# A nanobody at an acidic and hydrophobic site on a NUMOD-like domain

The site on this target, a DNA endonuclease I-HmuI-like NUMOD-like domain-containing protein from Lactococcus lactis, sets a mixed chemical problem. A strand with exposed hydrophobic side chains lies near a helix bearing glutamates, with further charged residues in the surrounding loops. A binder has to cover the nonpolar surface without stripping water from charged groups that it cannot pair.

The target sequence is: MVWSKESREKQSNRFLNPFKVVDYRGEVIAVYKNSVEAEREGGFQSNAIRQVLNGRARTHRGFTFERISVDDYLEYVGEE

The starting design, a 112-residue nanobody (VHH), is: EVQLVESGGGLVQAGGSLRLSCVASGITISTIQMAWYRQPPGNERDWVATIHRRLTIYADSVKGRFTVSRDNAKNTLYLQMNSLEPEDTATYYCWDFRNGIWGQGTLVTVSS

Predicted complex (target, then binder):
Amino acid sequence: MVWSKESREKQSNRFLNPFKVVDYRGEVIAVYKNSVEAEREGGFQSNAIRQVLNGRARTHRGFTFERISVDDYLEYVGEE
Amino acid sequence: EVQLVESGGGLVQAGGSLRLSCVASGITISTIQMAWYRQPPGNERDWVATIHRRLTIYADSVKGRFTVSRDNAKNTLYLQMNSLEPEDTATYYCWDFRNGIWGQGTLVTVSS
């Protein structure tokens, strides 16, 4: 079974749910492709991130989180 | 045991340059997300820059003047600081996001 380039890109993008991490001064200090990356590499807790993103909590470890578009995420990382 | 040791601070004239080093032990620097922070005298620690894989992000106040890089063979993170200004005076720290580990800091003083 051969997947088209467009179909492979759609599959890849379904794992992208990117967000930025914002500190108390409003600085964007990190970006992640999803909460799994943030947990594995940034030491954040996936459920706590989700609670802040959904408005159920104000901060997690002193940070807030904001969804960004896939295009904005790709601009941050410079490719892919 | 994870340790981070910063060095390279000192007294420099405005407009000058300095390169700070952060030598890591107990972790492999190429595999982790790290940041530089600075604490101006009498103030809170402020974020300066983050490096994660190939991604680098800088605070607006240092963009175009500061550059973060790594030497994986030496397990060392660098902060190249150019066009230094008196407001860059601070103790500079490297930080390991996942382990929550700070170094001891290195003092940078920029005279006008």
């Amino acid at each position: 079974m051969v997947w088209s380039k467009e179909s492979r890109e759609k599959q890849s993008n379904r794992f992208l749910n990117p967000f930025k991490v914002v500190d108390y001064r409003g600085e964007v200090i990190a970006v992640y492709k999803n909460s799994v990356e943030a947990e594995r590499e940034g030491g954040f807790q996936s459920n706590a991130i989700r609670q802040v993103l959904n408005g159920r909590a104000r901060t997690h470890r002193g940070f807030t989180f904001e969804r960004i578009s896939v295009d904005d995420y790709l601009e941050y990382v410079g490719e892919e | 045991e994870v340790q981070l040791v910063e060095s390279g601070g000192g007294l420099v004239q405005a407009g000058g340059s300095l390169r700070l080093s952060c030598v890591a032990s107990g972790i492999t620097i190429s595999t982790i997300q790290m940041a530089w922070y600075r604490q101006p005298p009498g103030n809170e620690r402020d974020w300066v820059a983050t490096i994660h894989r190939r991604l680098t992000i800088y605070a607006d106040s240092v963009k175009g003047r500061f550059t973060v890089s790594r030497d994986n063979a030496k397990n060392t993170l660098y902060l190249q600081m150019n066009s230094l200004e008196p407001e860059d005076t601070a103790t500079y720290y490297c930080w390991d996001f996942r382990n929550g580990i700070w170094g001891q800091g290195t003092l940078v003083t920029v005279s006008s």

Numbering runs sequentially along each chain and follows no antibody scheme. All structures here are predictions, and every verdict on binding is computed from their interfaces, not measured.

In the starting model, the binder's CDR2 loop spans the target's strand and acidic helix, while CDR1 reaches the target's Tyr32 and CDR3 its Ile29, Arg40 and Gly42. In the binder's framework, Asp46 meets the target's Tyr24 and Arg25, and Trp47 covers the target's Glu27, Val28 and Ile29. Each step applies one or more swaps to the best design so far and is judged against it.

## CDR2 and its partners in CDR3

Step 1 makes the swap R54Y in CDR2, where Arg54 has no lasting contact with the target. Predicted affinity falls. The new tyrosine only grazes the target's Glu37. Binder Gln33 and Ile57 gain contacts, but the framework's Asp46 and Trp47 give up some of theirs, suggesting that the bulky ring shifts the binder for little return.

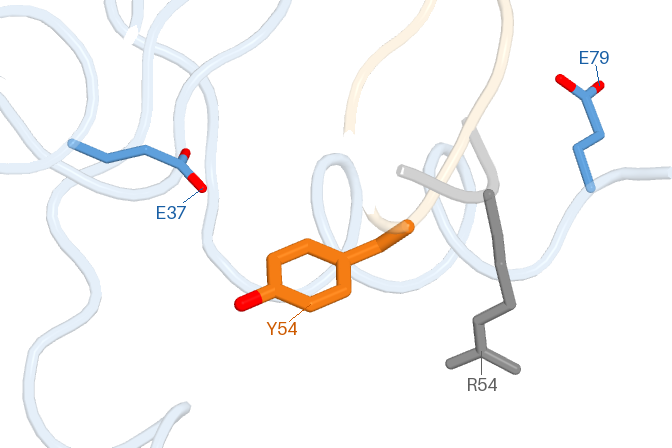
R54Y near the target's Glu37 and Glu79, with the old side chain in gray, the new one in orange and target residues in blue. Each close-up shows one of several predicted models, with close polar atoms joined by dashes; only those that persist from model to model count as bonds in the text.

Step 2 combines R54S/N99R, in CDR2 and CDR3, replacing residues that have no stable partner on the target. Predicted affinity rises, and this becomes the best design so far. Ser54 brushes the target's Val77, Arg99 stays unengaged, and binder Phe97 gains contact with the target's Ala30. A small residue at 54 may let the loop settle more easily, but the gain cannot be assigned to either swap alone.

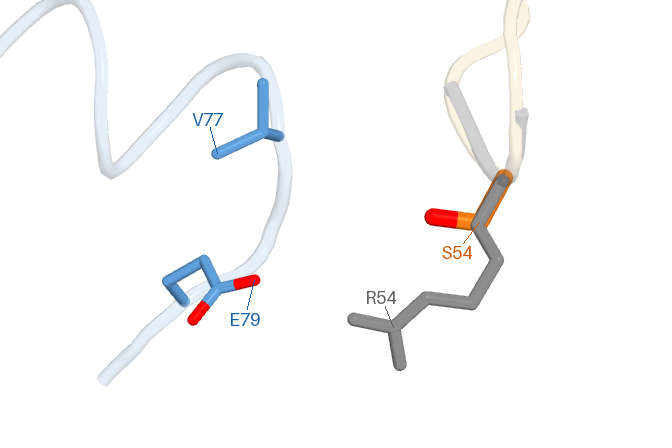
R54S beside the target's Val77 and Glu79.

In step 3, H52R/R98E replaces His52, which lies against the target's Glu37 and Glu41 and hydrogen-bonds to the latter, and Arg98, which bonds to the backbone of the target's Arg40. The calculation strongly disfavors the pair, and no reliable complex emerges. Arginine may be too long for the histidine's place despite its complementary charge, and glutamate cannot donate a hydrogen bond as Arg98 does. Either could be responsible.

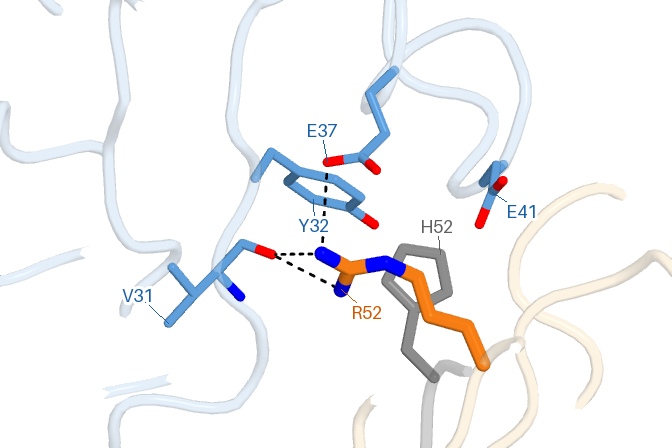
H52R among the target's Val31, Tyr32, Glu37 and Glu41.

Step 4, T50I, changes the CDR2 threonine that hydrogen-bonds to the backbone of the target's Ile29. Predicted affinity falls sharply, and the binder can no longer be placed with confidence. Isoleucine is branched like threonine but larger and without a hydroxyl, so it probably crowds the strand and leaves a backbone polar group unpaired.

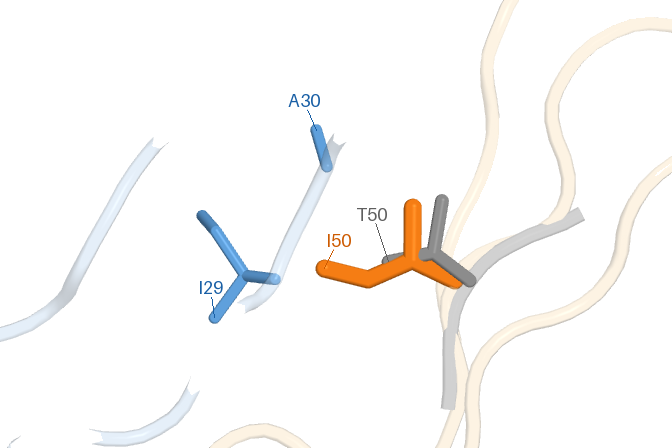
T50I, superimposed on the earlier design's pose, by the target's Ile29 and Ala30.

Step 5 tests R53N/A59Y in CDR2. Arg53 forms salt bridges with the target's Glu37 and Glu41, while Ala59 just reaches its Glu27. Predicted affinity is essentially unchanged, and the swaps are not kept. Asn53 loses hold of the target, and hydrogen bonds from binder Glu44, His52 and Arg98 disappear. Tyr59, however, bonds to the target's Arg25 and rests against its Glu27, so gains at one edge may offset losses elsewhere.

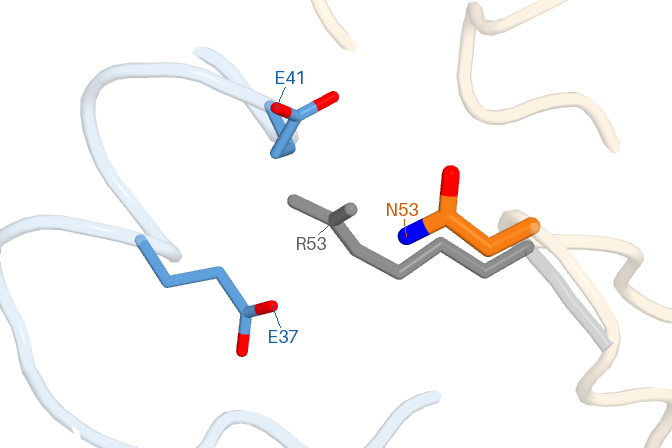
R53N facing the target's Glu37 and Glu41.

Step 6 is I57L, at a CDR2 position that sits on the target's Ile29, Ala30 and Tyr76. The calculation favors it, and Leu57 joins Ser54 and Arg99 in the best design so far. Leucine keeps the same partners, while binder Glu44 loses a hydrogen bond to the target's Tyr24. The contacts do not explain the gain, though moving the side-chain branch farther from the backbone may suit the shape of this hydrophobic patch.

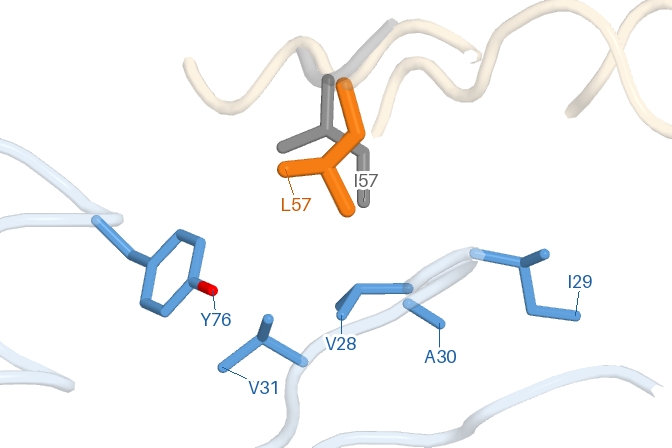
I57L with the target's Ile29, Ala30, Tyr76 and neighboring strand residues.

## CDR1, CDR3 and the rim of CDR2

Step 7 introduces I32A in CDR1, where the binder's Ile32 makes no persistent contact with the target. Predicted affinity holds level, and the swap is not retained. Alanine likewise stays clear of the target, although binder Phe97 picks up contact with the target's Phe44. This side chain appears to contribute little to the interface.

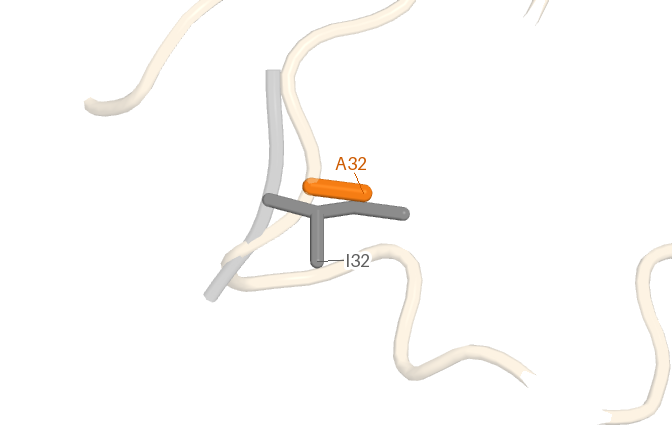
I32A, with no target residue near enough to be drawn.

In step 8, F97M replaces the CDR3 phenylalanine that lies over the target's Ile29 and Gly42. Predicted affinity falls. Methionine keeps those partners, reaches the target's Phe44 and bonds through its backbone to the target's Arg61, while binder Arg98 spreads along the target from Glu41 to Gly43. The added contacts do not account for the decline. A rigid, flat ring may simply cover the surface at glycine better than a flexible chain does.

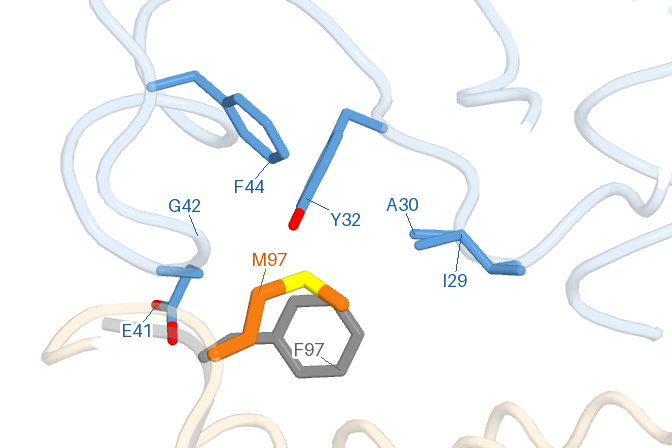
F97M among target residues including Ile29, Gly42 and Phe44.

Step 9 pairs Q33K/R98L. Gln33 in CDR1 both rests against and hydrogen-bonds to the target's Tyr32, and Arg98 bonds to the backbone of its Arg40. A large fall in predicted affinity follows, with no dependable binding geometry. Lysine brings a charge where a neutral amide sat, and leucine has no side-chain donor, but their effects cannot be separated.

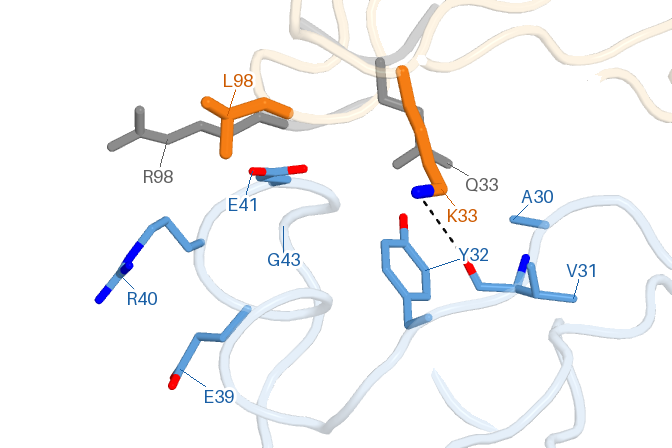
Q33K/R98L near target residues including Tyr32, Arg40 and Glu41.

Step 10 applies Y58E/A59P to CDR2 residues that only skim the target's Glu27. The calculation shows no clear preference, so the best design so far stands. Glu58 has no regular partner, Pro59 still skims the same glutamate, and binder Asp60 no longer sits close to that like charge. These rim positions seem tolerant, although relief of repulsion could mask a small cost.

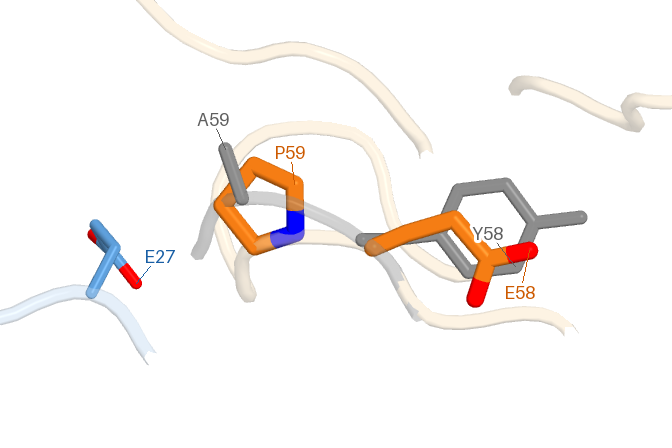
Y58E/A59P next to the target's Glu27.

## CDR2 at the acidic helix

Step 11, H52N, returns to the histidine that contacts the target's Glu37 and hydrogen-bonds to its Glu41. The swap is disfavored by the calculation. Asparagine makes only glancing contact with the target's Val31, Tyr32 and Glu41. Binder Ser54 gains a bond to the target's Glu37, among other adjustments, but the framework's Asp46 and Trp47 lose contacts. A smaller amide apparently cannot fill the ring's place, even though it can donate hydrogen bonds.

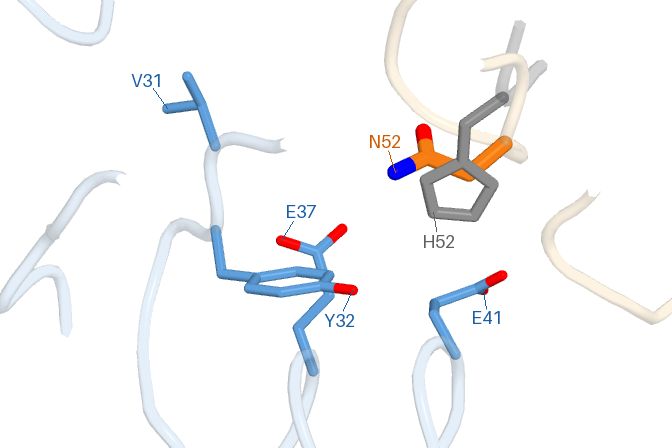
H52N alongside the target's Val31, Tyr32, Glu37 and Glu41.

Step 12 makes H52L/L57I, changing the same histidine at the glutamates and the leucine on the target's Ile29, Ala30 and Tyr76. Predicted affinity drops steeply. Ile57 retains those hydrophobic partners, but Leu52 merely brushes the target's Ala30 and Val31, and binder Arg53 loses its salt bridge to the target's Glu37. A weakened hold on the helix probably adds to the cost of undoing step 6.

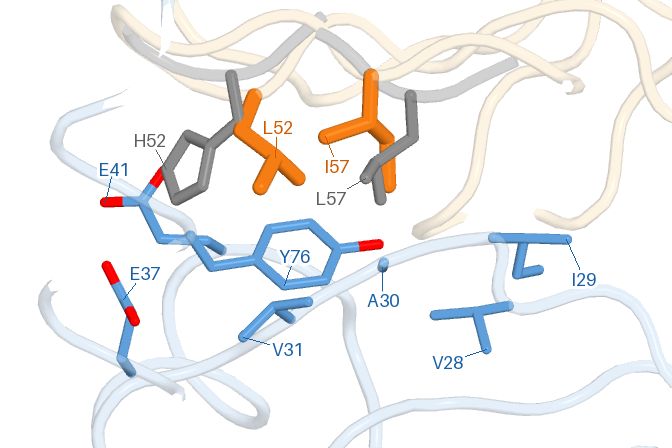
H52L/L57I with target residues including Ile29, Ala30, Glu37, Glu41 and Tyr76.

Step 13 tests H52L alone, again removing the ring that meets the target's Glu37 and Glu41. Predicted affinity falls, though less than in step 12, which supports the preference for leucine at 57. Leu52 settles against the target's Ala30 instead of the glutamates. Binder Arg53 again loses the target's Glu37, and binder Asp46 loses contacts at the far edge. Taken with the asparagine result, this suggests that position 52 needs histidine's shape and polarity together.

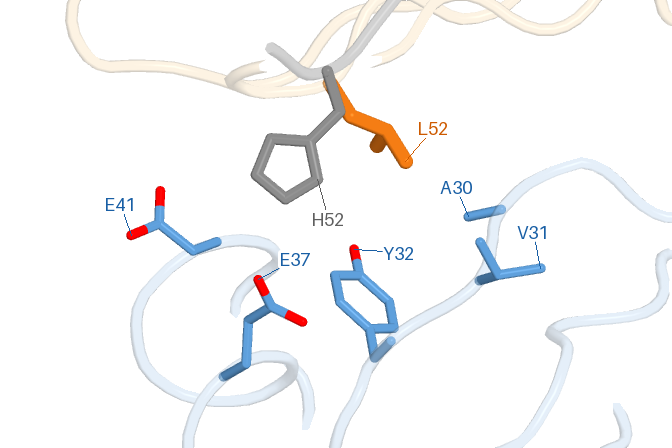
H52L near the target's Ala30, Glu37 and Glu41.

## The binder's loops along the target strand

Step 14 brings together Y58L/F97L. Tyr58 lightly contacts the target's Glu27, and Phe97 covers its Ile29 and Gly42. The pair is heavily disfavored by the calculation. Leu58 has no consistent partner, and Leu97 loses the ring's contacts, making only a backbone hydrogen bond to the target's Arg61. Binder Arg98 gains contact with the target's Gly42. Steps 8 and 10 make position 97 the likelier cause, although neither leucine is tested alone.

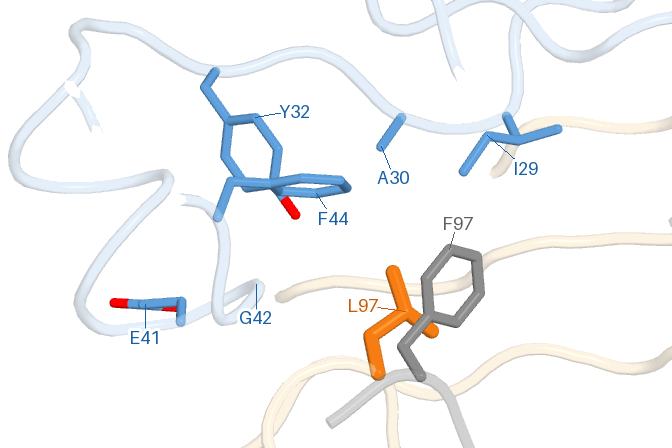
F97L by the target's Ile29, Gly42 and Phe44.

In step 15, Y58K/W95D alters residues with marginal contacts, Tyr58 to the target's Glu27 and Trp95 in CDR3 to its Arg61. Predicted affinity falls a long way, and the model finds no trustworthy placement. Such light contacts do not explain the loss. Trp95 may support the shape of CDR3 in a way that aspartate cannot, but this swap is not isolated.

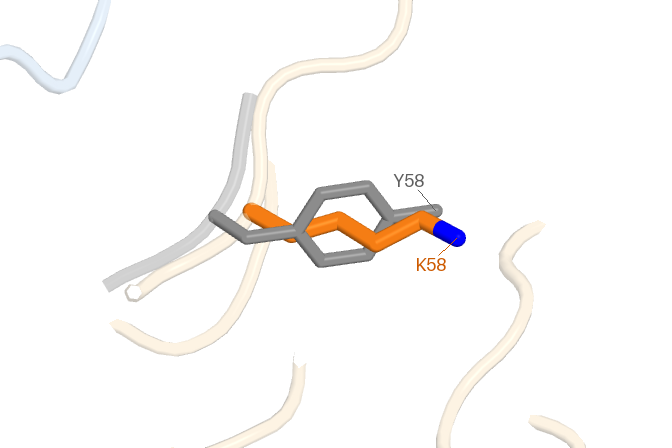
Y58K, shown with no target residue in drawing range.

Step 16, Q33R/F97H, replaces the glutamine bonded to the target's Tyr32 and the phenylalanine on its Ile29 and Gly42. The calculation strongly disfavors the combination and leaves the docking uncertain. Arginine adds length and charge at 33, while histidine keeps a ring at 97 but makes it smaller and polar. Either change could disturb the fit.

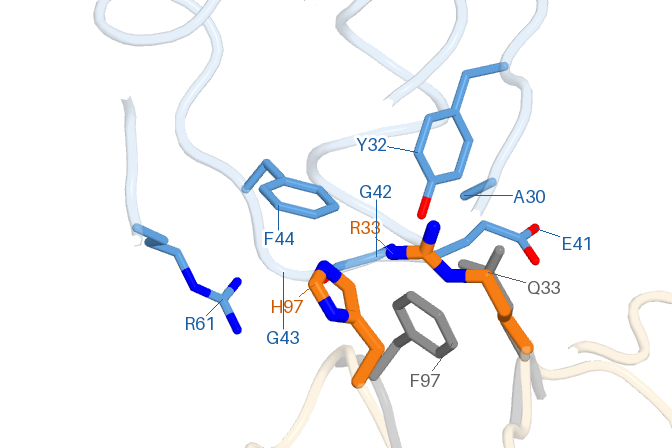
Q33R/F97H, overlaid on the earlier design's pose, near target residues including Tyr32, Glu41 and Gly42.

Step 17 makes the single swap F97N at the ring covering the target's Ile29 and Gly42. The fall in predicted affinity is large. Asparagine hydrogen-bonds to the backbone of the target's Gly42, and binder Ser54 to that of its Val77, but the nonpolar contacts at 97 are gone and binder Asp46 no longer lies against the target's Arg25. New hydrogen bonds seem a poor substitute for burying this surface.

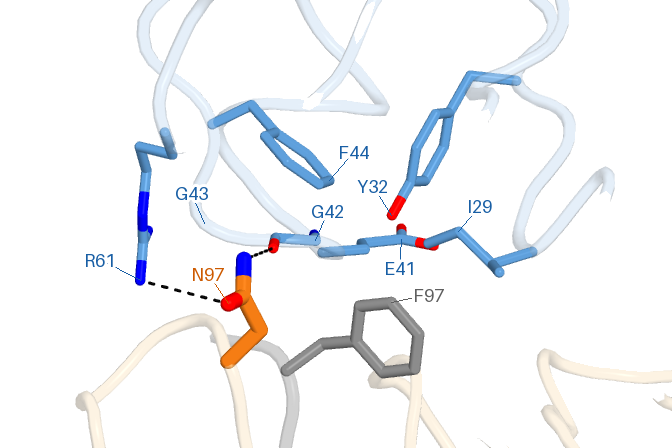
F97N amid the target's Ile29, Gly42, Phe44 and nearby residues.

Step 18, L57D, changes the leucine seated on the target's Ile29, Ala30 and Tyr76. Predicted affinity falls sharply, with no credible arrangement of the complex. Aspartate branches as leucine does, but burying its charge against a hydrophobic patch would be costly, which is the likely explanation.

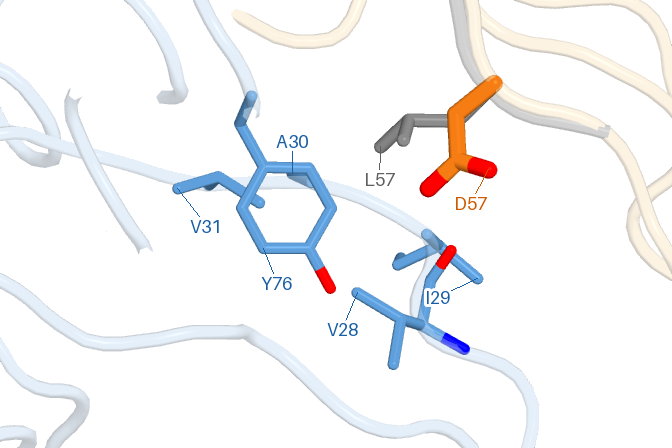
L57D, placed on the earlier design's pose, against the target's Ile29, Ala30 and Tyr76.

Step 19 introduces Q33P at the glutamine that contacts and hydrogen-bonds to the target's Tyr32. The swap is strongly disfavored by the calculation, which yields no well-defined complex. Proline removes both the side-chain amide and the backbone NH and restricts the chain, so the cause may be lost contact, a distorted CDR1 or both.

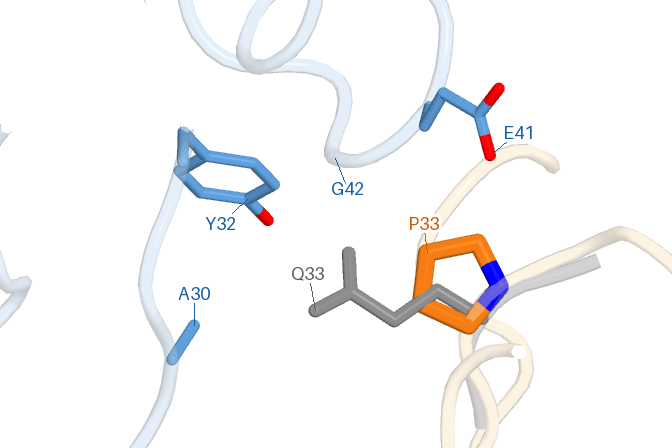
Q33P, mapped onto the earlier design's pose, near the target's Ala30, Tyr32, Glu41 and Gly42.

## The complete interface

The overall best design comes from step 6 and carries R54S/I57L/N99R. Its predicted affinity is far above that of the starting design, and its interface is modelled with confidence. In this model, binder Ser54 hydrogen-bonds to the target's Glu80 and binder Leu55 rests on the target's Tyr76, while Arg99 still has no steady partner.

Its sequence is: EVQLVESGGGLVQAGGSLRLSCVASGITISTIQMAWYRQPPGNERDWVATIHRSLTLYADSVKGRFTVSRDNAKNTLYLQMNSLEPEDTATYYCWDFRRGIWGQGTLVTVSS

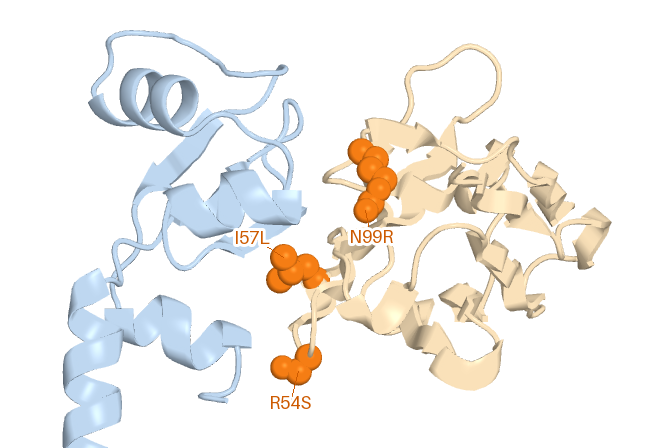
The whole final complex, with the target in pale blue, the binder in pale orange and the side chains that differ from the start as orange spheres.

The predictions favor a binder that covers the hydrophobic surface around the target's Ile29 with well-matched shapes. This means phenylalanine at binder position 97, over the target's Ile29 and Gly42, and leucine in preference to isoleucine at 57, on its Ile29, Ala30 and Tyr76. The framework's Trp47 and Asp46 extend the interface, though neither is varied.

Around that surface, the calculation prefers specific polar partners: binder Thr50 for the backbone of the target's Ile29, Gln33 for its Tyr32, and His52 for its Glu37 and Glu41. Binder Arg53 and Arg98 add salt bridges and a hydrogen bond along the helix, but are changed only in pairs, so their individual worth is uncertain. Serine at 54 is favored together with Arg99, and binder positions 32, 58 and 59 appear to allow some freedom.

On this computed evidence, a design should avoid a negative charge at 57, a flexible or small polar residue at 97, isoleucine at 50, proline at 33, tyrosine at 54 and the loss of histidine at 52. The predictions favor close chemical and geometric fit at these positions over simply adding contacts.